The target is a bacterial carboxypeptidase regulatory-like domain-containing protein.

Target sequence: MNKLLFAVVFASFLASACSSGGPVNYPVAGEVILDGKPVGNKDDAVIRFETTDNKGNTSESFVVEGKYLVKLTEGNYKVSLTWSKKTGKILKTKIAGPGQESEEIIQMIPVKYGAQSTLKRDISAKNLRHDFDLKSK

Starting nanobody, numbered sequentially along the chain: QVQLQESGGGLVQSGGSLRLSCAASRNISSFYVMGWYRQAPGNQRELVASIDFAGSTEYVDSVKGRFTISRDIAENTVYLQMNSLNPEDTAVYYCKGELLEGNDIKDYWGKGTQVTVSS

This is the structural model for those sequences.
């Protein structure tokens, strides 16, 4: 009776918590630059947004020619980046069997923006553009 | 200024093929999403296919396996290859681009190109 009564008069009362769904996802976009140059080349760069709450939820996007687009709920996020470039040098290992050759991969993103990142961003419906102007030094 | 110009529409018999082109006035790699929409008389405009900045594509179910969206960054053009056309594909086809300007993603539309599929 009580829930059905609130549903019937819903148009008159906008304060019903029953009409609140889960968190709204917003499109968050921006530019990622390292030393003045756009980050990422097709599928070799990733930006990650991890909530700073106890839940540890993570969302990610490729970064391509400096662009990213990721859908996030509002909140506070730790941001980290990777950009893995192949050098063309073939690494040989005498211990591994056939098919264990690999190409050298280097991390272009300084550790202070990657594995040890302290980058933080507040995401709200009114601030959905977030740029990252990164420096090697 | 951002301008999108469609071409390649026309009259084709059922079972035929057309290739639509959308030329952009700026580098298409700068768009977050580009796509094709269509509108038949009396209907709402509907998504047909889209391609994002990373090359990921989406299609409406009715065109899967028949239509292919692609882009050529060197030619600054987005394409829609339409195969196995049927009369239900008759519509005006619009190119759309989504671009980040200031703090917003803004939509840009072409003027459309007519595709007519006869029996």

Every structure here, and every gain, loss or tie, is computed rather than measured.

Problem: What does Y32R/G102S do to the starting design?

Solution: Computed binding goes down sharply, and the model cannot place the variant reliably. In the starting design, Tyr32 of CDR1 rests against target Ala29, Lys67, Tyr68 and Leu69 and hydrogen-bonds to the target's Gly30 backbone. In CDR3, the Gly102 backbone bonds to target Arg129. A flexible, charged arginine plausibly fits worse than the ring, though either replacement could be responsible.

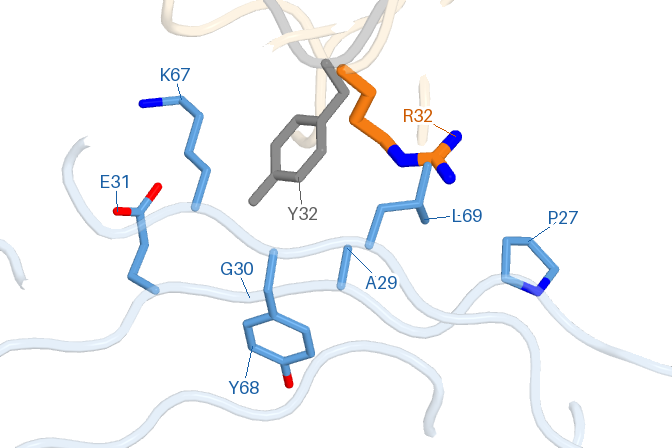
Y32R near target Ala29, Gly30, Lys67 and Tyr68, with the old side chain gray, the new one orange and target residues blue. Throughout, dashed lines are the polar contacts of just the one model drawn; the text follows the consensus of the predictions, so the two can differ.

Problem: How does S30G/F53L compare with the starting design?

Solution: It ranks lower. Binder position 30 only grazes target Lys67, before and after. Phe53 in CDR2 covers target Val64, Lys67, Tyr68 and Leu69, whereas leucine, in a shifted pose, reaches just Val64 and Lys67. The smaller nonpolar footprint is the likelier cause.

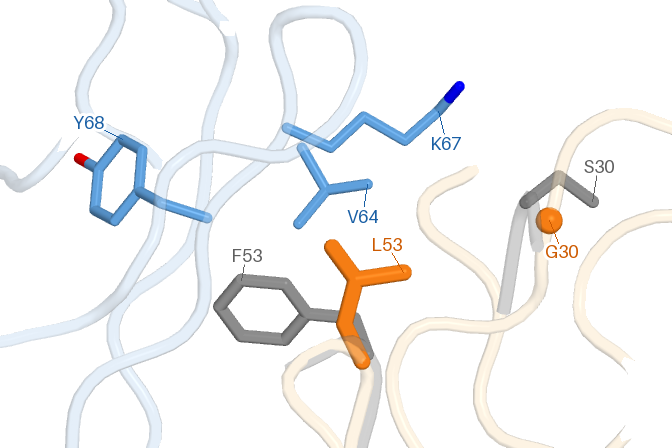
F53L and S30G with target Val64, Lys67 and Tyr68.

Problem: What happens with A54F/G102E?

Solution: This variant is inferior by the score, and its pose is uncertain. Binder Ala54 lies at the edge of target Val64, where a ring may not fit. Glutamate at 102 could in principle attract target Arg129, but no dependable structure shows this. The starting design remains the best design so far.

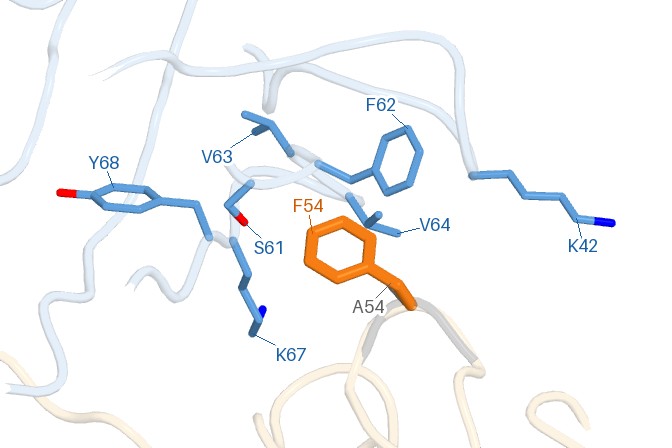
A54F near target Phe62, Val63, Val64 and Lys67.

Problem: Does S30Q, in CDR1, make a difference?

Solution: Computed binding is about unchanged. The pose shifts, but glutamine brushes target Lys67 just as serine does, suggesting that a longer polar side chain finds little to hold here. The replacement is not kept.

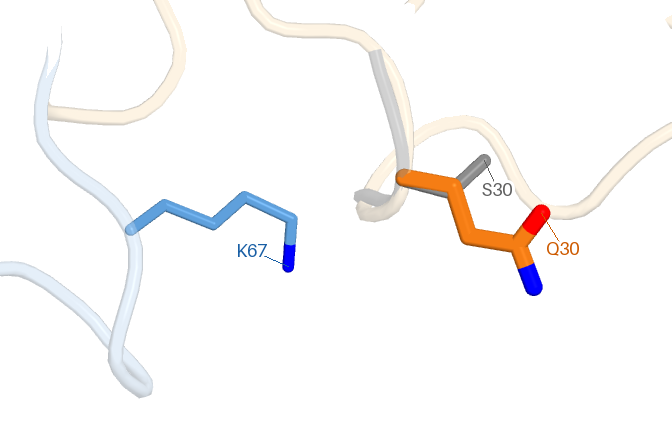
S30Q beside target Lys67.

Problem: What is the effect of S30D/D104G?

Solution: The variant is predicted to bind much more tightly and becomes the best design so far. Binder Asp30 still only skims target Lys67, although their charges are complementary. In CDR3, Asp104 has no stable contact, while Gly104 lightly meets target Leu128 and Arg129.

Nearby, binder Asn103 gains backbone-to-backbone hydrogen bonds with those same target residues, and binder Leu100, already against target Ala29 and Arg129, adds Gly30. The binder gives up the Gly102 bond to Arg129 and the Tyr32 contact with Leu69. Glycine's flexibility may let CDR3 settle against the target loop, but the two replacements are not tested separately.

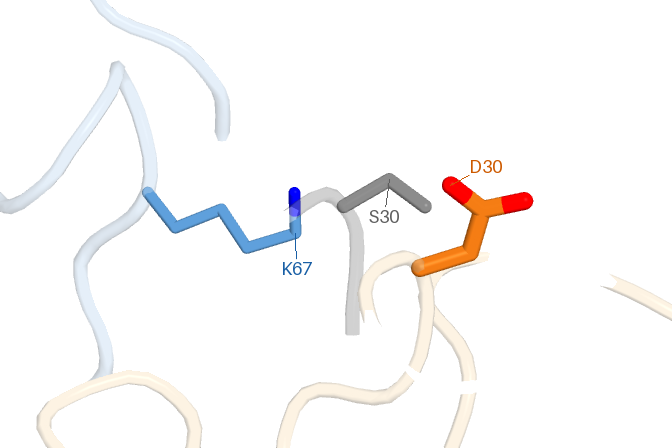
S30D beside target Lys67.

Problem: With Asp30 and Gly104 in place, how does S29T/V33L fare?

Solution: It is less likely to bind, by the model. Binder position 29 keeps its backbone hydrogen bond to target Lys67, but Leu33 loses the faint contact Val33 makes with target Leu69. The pose shifts, and binder Tyr32 comes away from target Tyr68. Extra bulk in CDR1 may disturb how that ring sits.

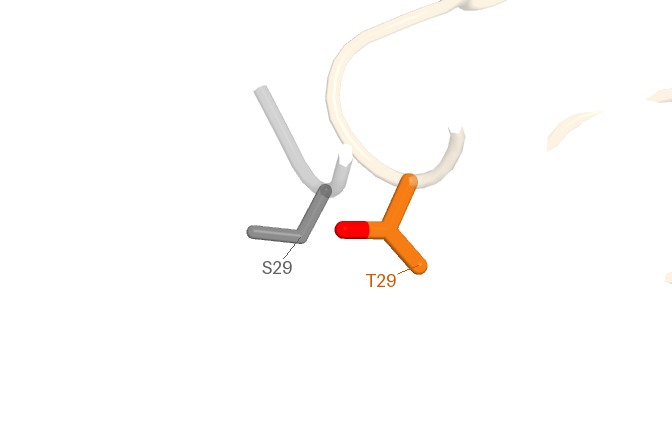
S29T, with no target residue close enough to be drawn.

Problem: What follows from E101G, in CDR3?

Solution: Computed binding goes up, and this variant is now the best design so far. Glu101 has no lasting contact with the target, whereas the Gly101 backbone hydrogen-bonds to target Arg129. Removing an acid near an arginine might seem costly, but the pair forms no steady salt bridge. Glycine probably frees the backbone to turn toward Arg129.

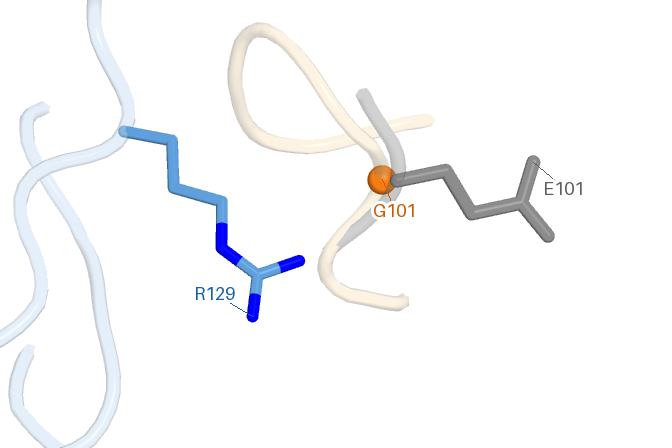
E101G beside target Arg129.

Problem: How does S29H/L100Q compare with the design carrying Gly101?

Solution: It is predicted to bind more weakly. The nanobody adopts a different pose, with His29 against target Pro27 in place of the Ser29 backbone bond to Lys67. Binder Leu100 lies across target Ala29, Gly30, Glu31 and Arg129, but Gln100 ends up at Val64 and Lys67. A polar amide may be a poor substitute for leucine on the original patch, though His29 could also drive the move.

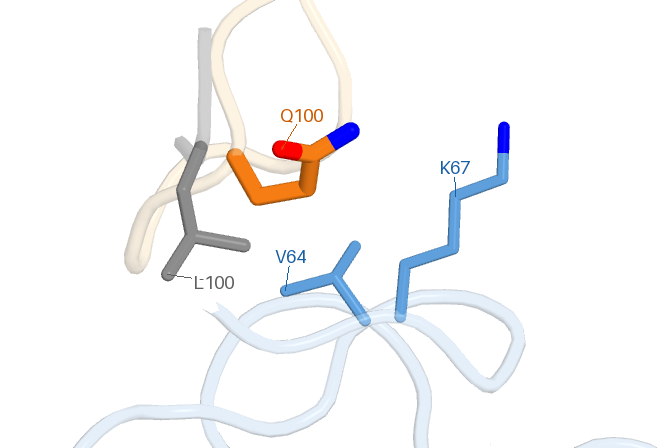
L100Q with target Val64 and Lys67.

Problem: What does G102Q/I105L do in CDR3?

Solution: The variant ranks higher and takes over as the best design so far. Gln102 adds a slight contact with target Asn127 to the one glycine makes with Arg129. Ile105 touches target Ala29, while Leu105 spans both Ala29 and Leu69. Leucine branches farther from the backbone, which may help it reach this nonpolar surface, but the gain belongs to the pair.

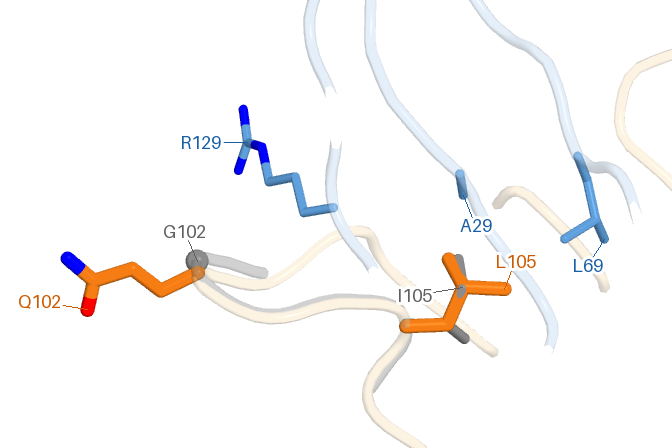
I105L and G102Q with target Ala29, Leu69 and Arg129.

Problem: With Gln102 and Leu105 carried forward, what comes of Y32S/A54L?

Solution: Computed binding goes down steeply, and no trustworthy pose emerges. Serine keeps a hydroxyl but is probably too short to reproduce the binder's Tyr32 bond to target Gly30, and it has no ring to lay against Ala29, Lys67 and Tyr68. Binder Leu54 may also crowd target Val64.

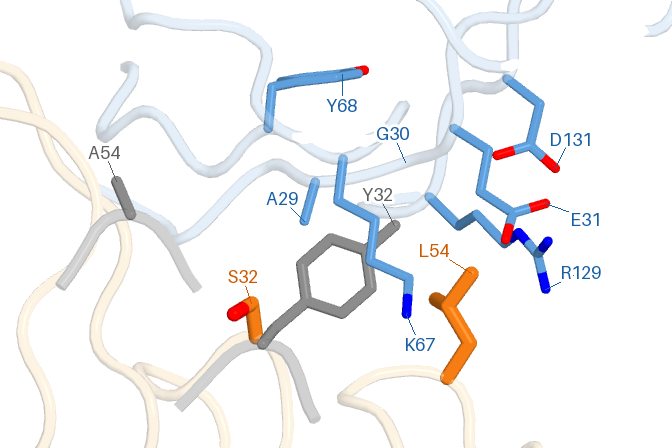
Y32S and A54L with target Ala29, Gly30, Lys67 and Tyr68.

Problem: How does F53Y/G104W rank?

Solution: It ranks far lower, despite new contacts. Tyr53 retains the partners of phenylalanine and adds hydrogen bonds to target Ser61 and the backbones of Phe62 and Leu69. Trp104 spreads over target Pro27, Val28, Ala29, Leu69 and Leu128. However, the pose shifts, binder Tyr32 loses target Tyr68, and binder Leu105 loses Ala29 and Leu69. Tryptophan appears to take Leu105's place, so the new contacts may come at the expense of better-fitting ones.

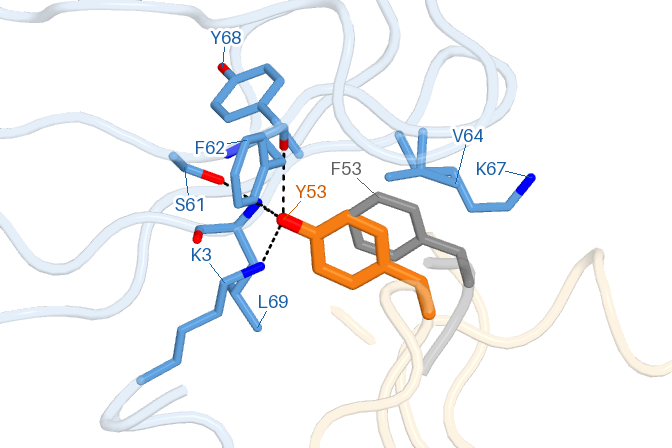
F53Y with target Ser61, Phe62, Val64, Lys67, Tyr68 and Leu69.

Problem: What is the result of Y32K/L105I?

Solution: The variant is far less likely to bind, by the model, which finds no reliable placement for it. Isoleucine at binder position 105 may forfeit target Leu69, but earlier designs hold a pose with it. Suspicion therefore falls mainly on Lys32, which removes the tyrosine ring and puts a positive charge near target Lys67.

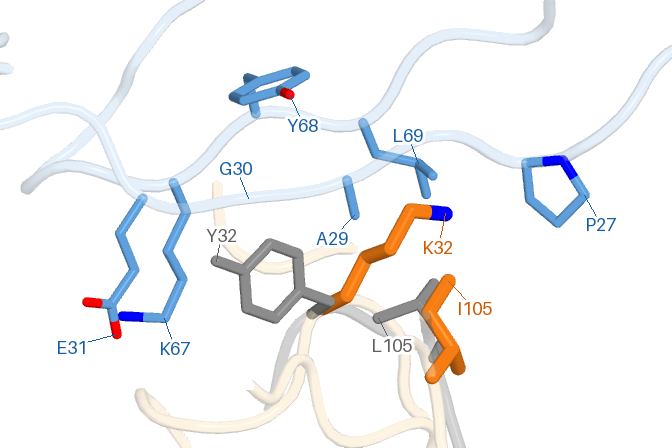
Y32K and L105I near target Ala29, Gly30, Lys67, Tyr68 and Leu69.

Problem: What does F53W/A54F do in CDR2?

Solution: It is markedly inferior by the score, with no dependable pose. Binder Phe53 already lies against target Val64, Lys67, Tyr68 and Leu69, and Ala54 just reaches Val64. Enlarging both neighbors may overfill the space, although without a reliable structure that remains an inference.

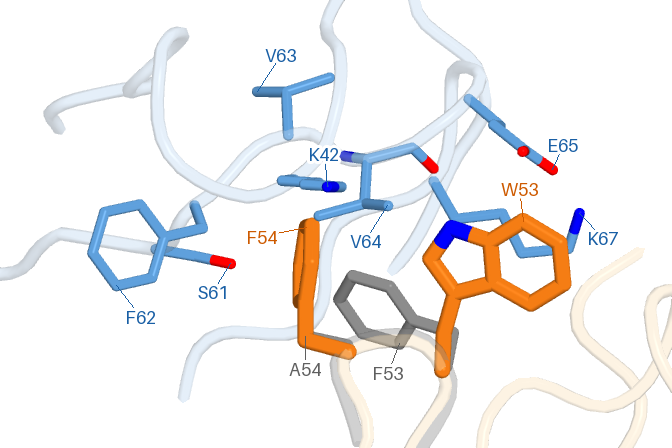
F53W and A54F near target Ser61, Phe62, Val64 and Lys67.

Problem: How does D30I/Q102P compare with the best design so far?

Solution: It ranks about level and is not adopted. Binder Ile30 grazes target Lys67 as aspartate does, and Pro102 keeps the light contacts with target Asn127 and Arg129. Binder Asn103 loses its backbone bond to Arg129 without an evident net cost. Both replaced positions seem tolerant, which suggests that Asp30's charge is not essential.

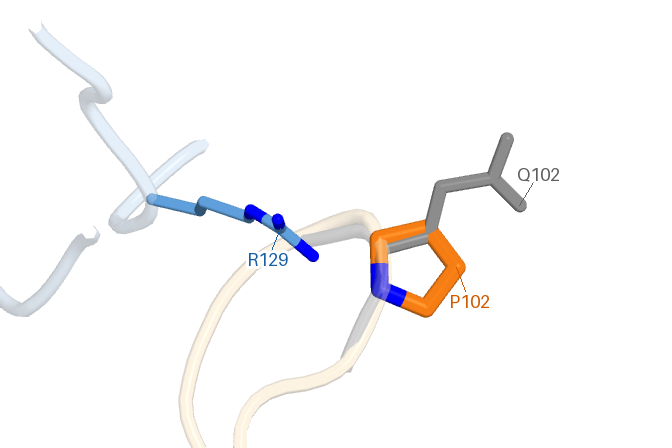
Q102P beside target Arg129.

Problem: Does D107W, in CDR3, matter?

Solution: Computed binding goes down. Neither aspartate nor tryptophan at binder position 107 makes a steady contact with the target, though the pose shifts. The contacts do not explain this result.

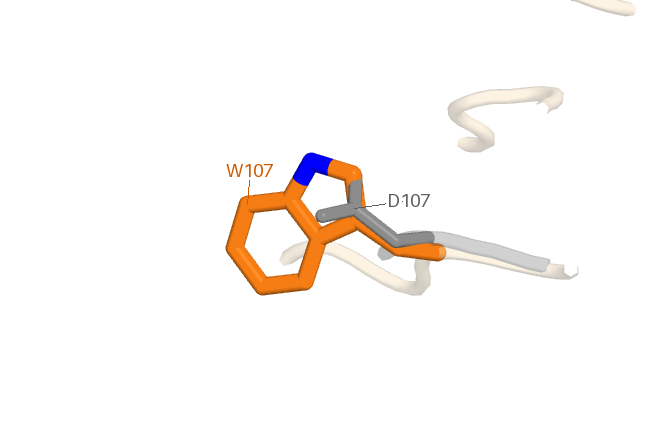
D107W, with no target residue close enough to be drawn.

Problem: What is the effect of L100D?

Solution: The variant is predicted to bind far more weakly, and its placement becomes uncertain. This lone replacement removes the binder leucine that rests on target Ala29, Gly30, Glu31 and Arg129. Aspartate might pair with Arg129, but it offers little nonpolar surface, is costly to bury and could repel Glu31. Together with the Gln100 variant, this points to a need for a hydrophobic side chain.

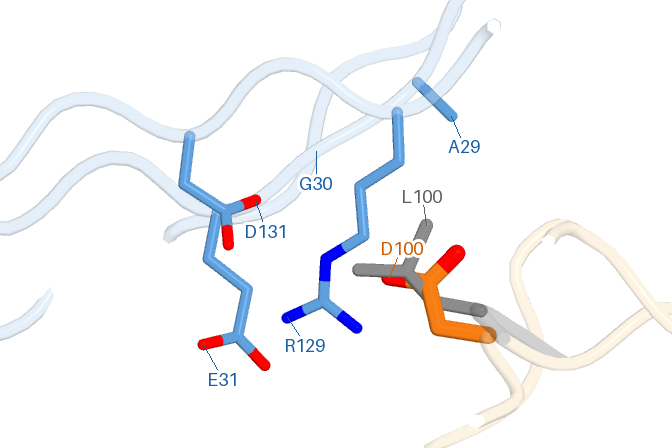
L100D near target Ala29, Gly30, Glu31, Arg129 and Asp131.

The best design overall carries S30D/E101G/G102Q/D104G/I105L. It ranks far higher than the start, and its predicted interface is confident.

Final sequence: QVQLQESGGGLVQSGGSLRLSCAASRNISDFYVMGWYRQAPGNQRELVASIDFAGSTEYVDSVKGRFTISRDIAENTVYLQMNSLNPEDTAVYYCKGELLGQNGLKDYWGKGTQVTVSS

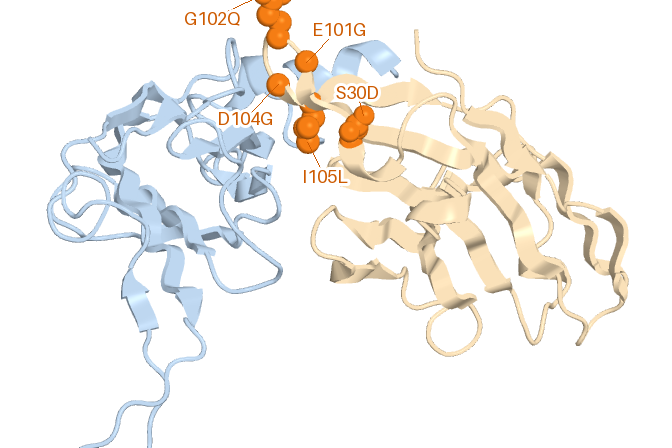
The final complex, with the target pale blue, the binder pale orange and side chains that differ from the start as orange spheres.

On this target, the predictions favor aromatic and aliphatic side chains laid across the strands, supported by backbone hydrogen bonds. Binder Tyr32 supplies a ring against target Ala29, Lys67 and Tyr68 and a bond to Gly30, while Phe53 covers target Val64 and Lys67 through Leu69. Leucine suits binder position 100, over target Ala29 through Glu31 and Arg129, and position 105, over Ala29 and Leu69.

The backbone bonds run from binder Ser29 to target Lys67, and from binder Gly101 and Asn103 to the target loop at Leu128 and Arg129. Glycine is favored at binder position 101 and probably at 104, while 30 and 102 appear more forgiving.

The predictions argue against aspartate at binder position 100 and tryptophan at 107. On the evidence of paired replacements, they also discourage replacing Tyr32 or Phe53, putting glutamine at 100, or adding bulk at 54 or 104, even when a variant gains new contacts.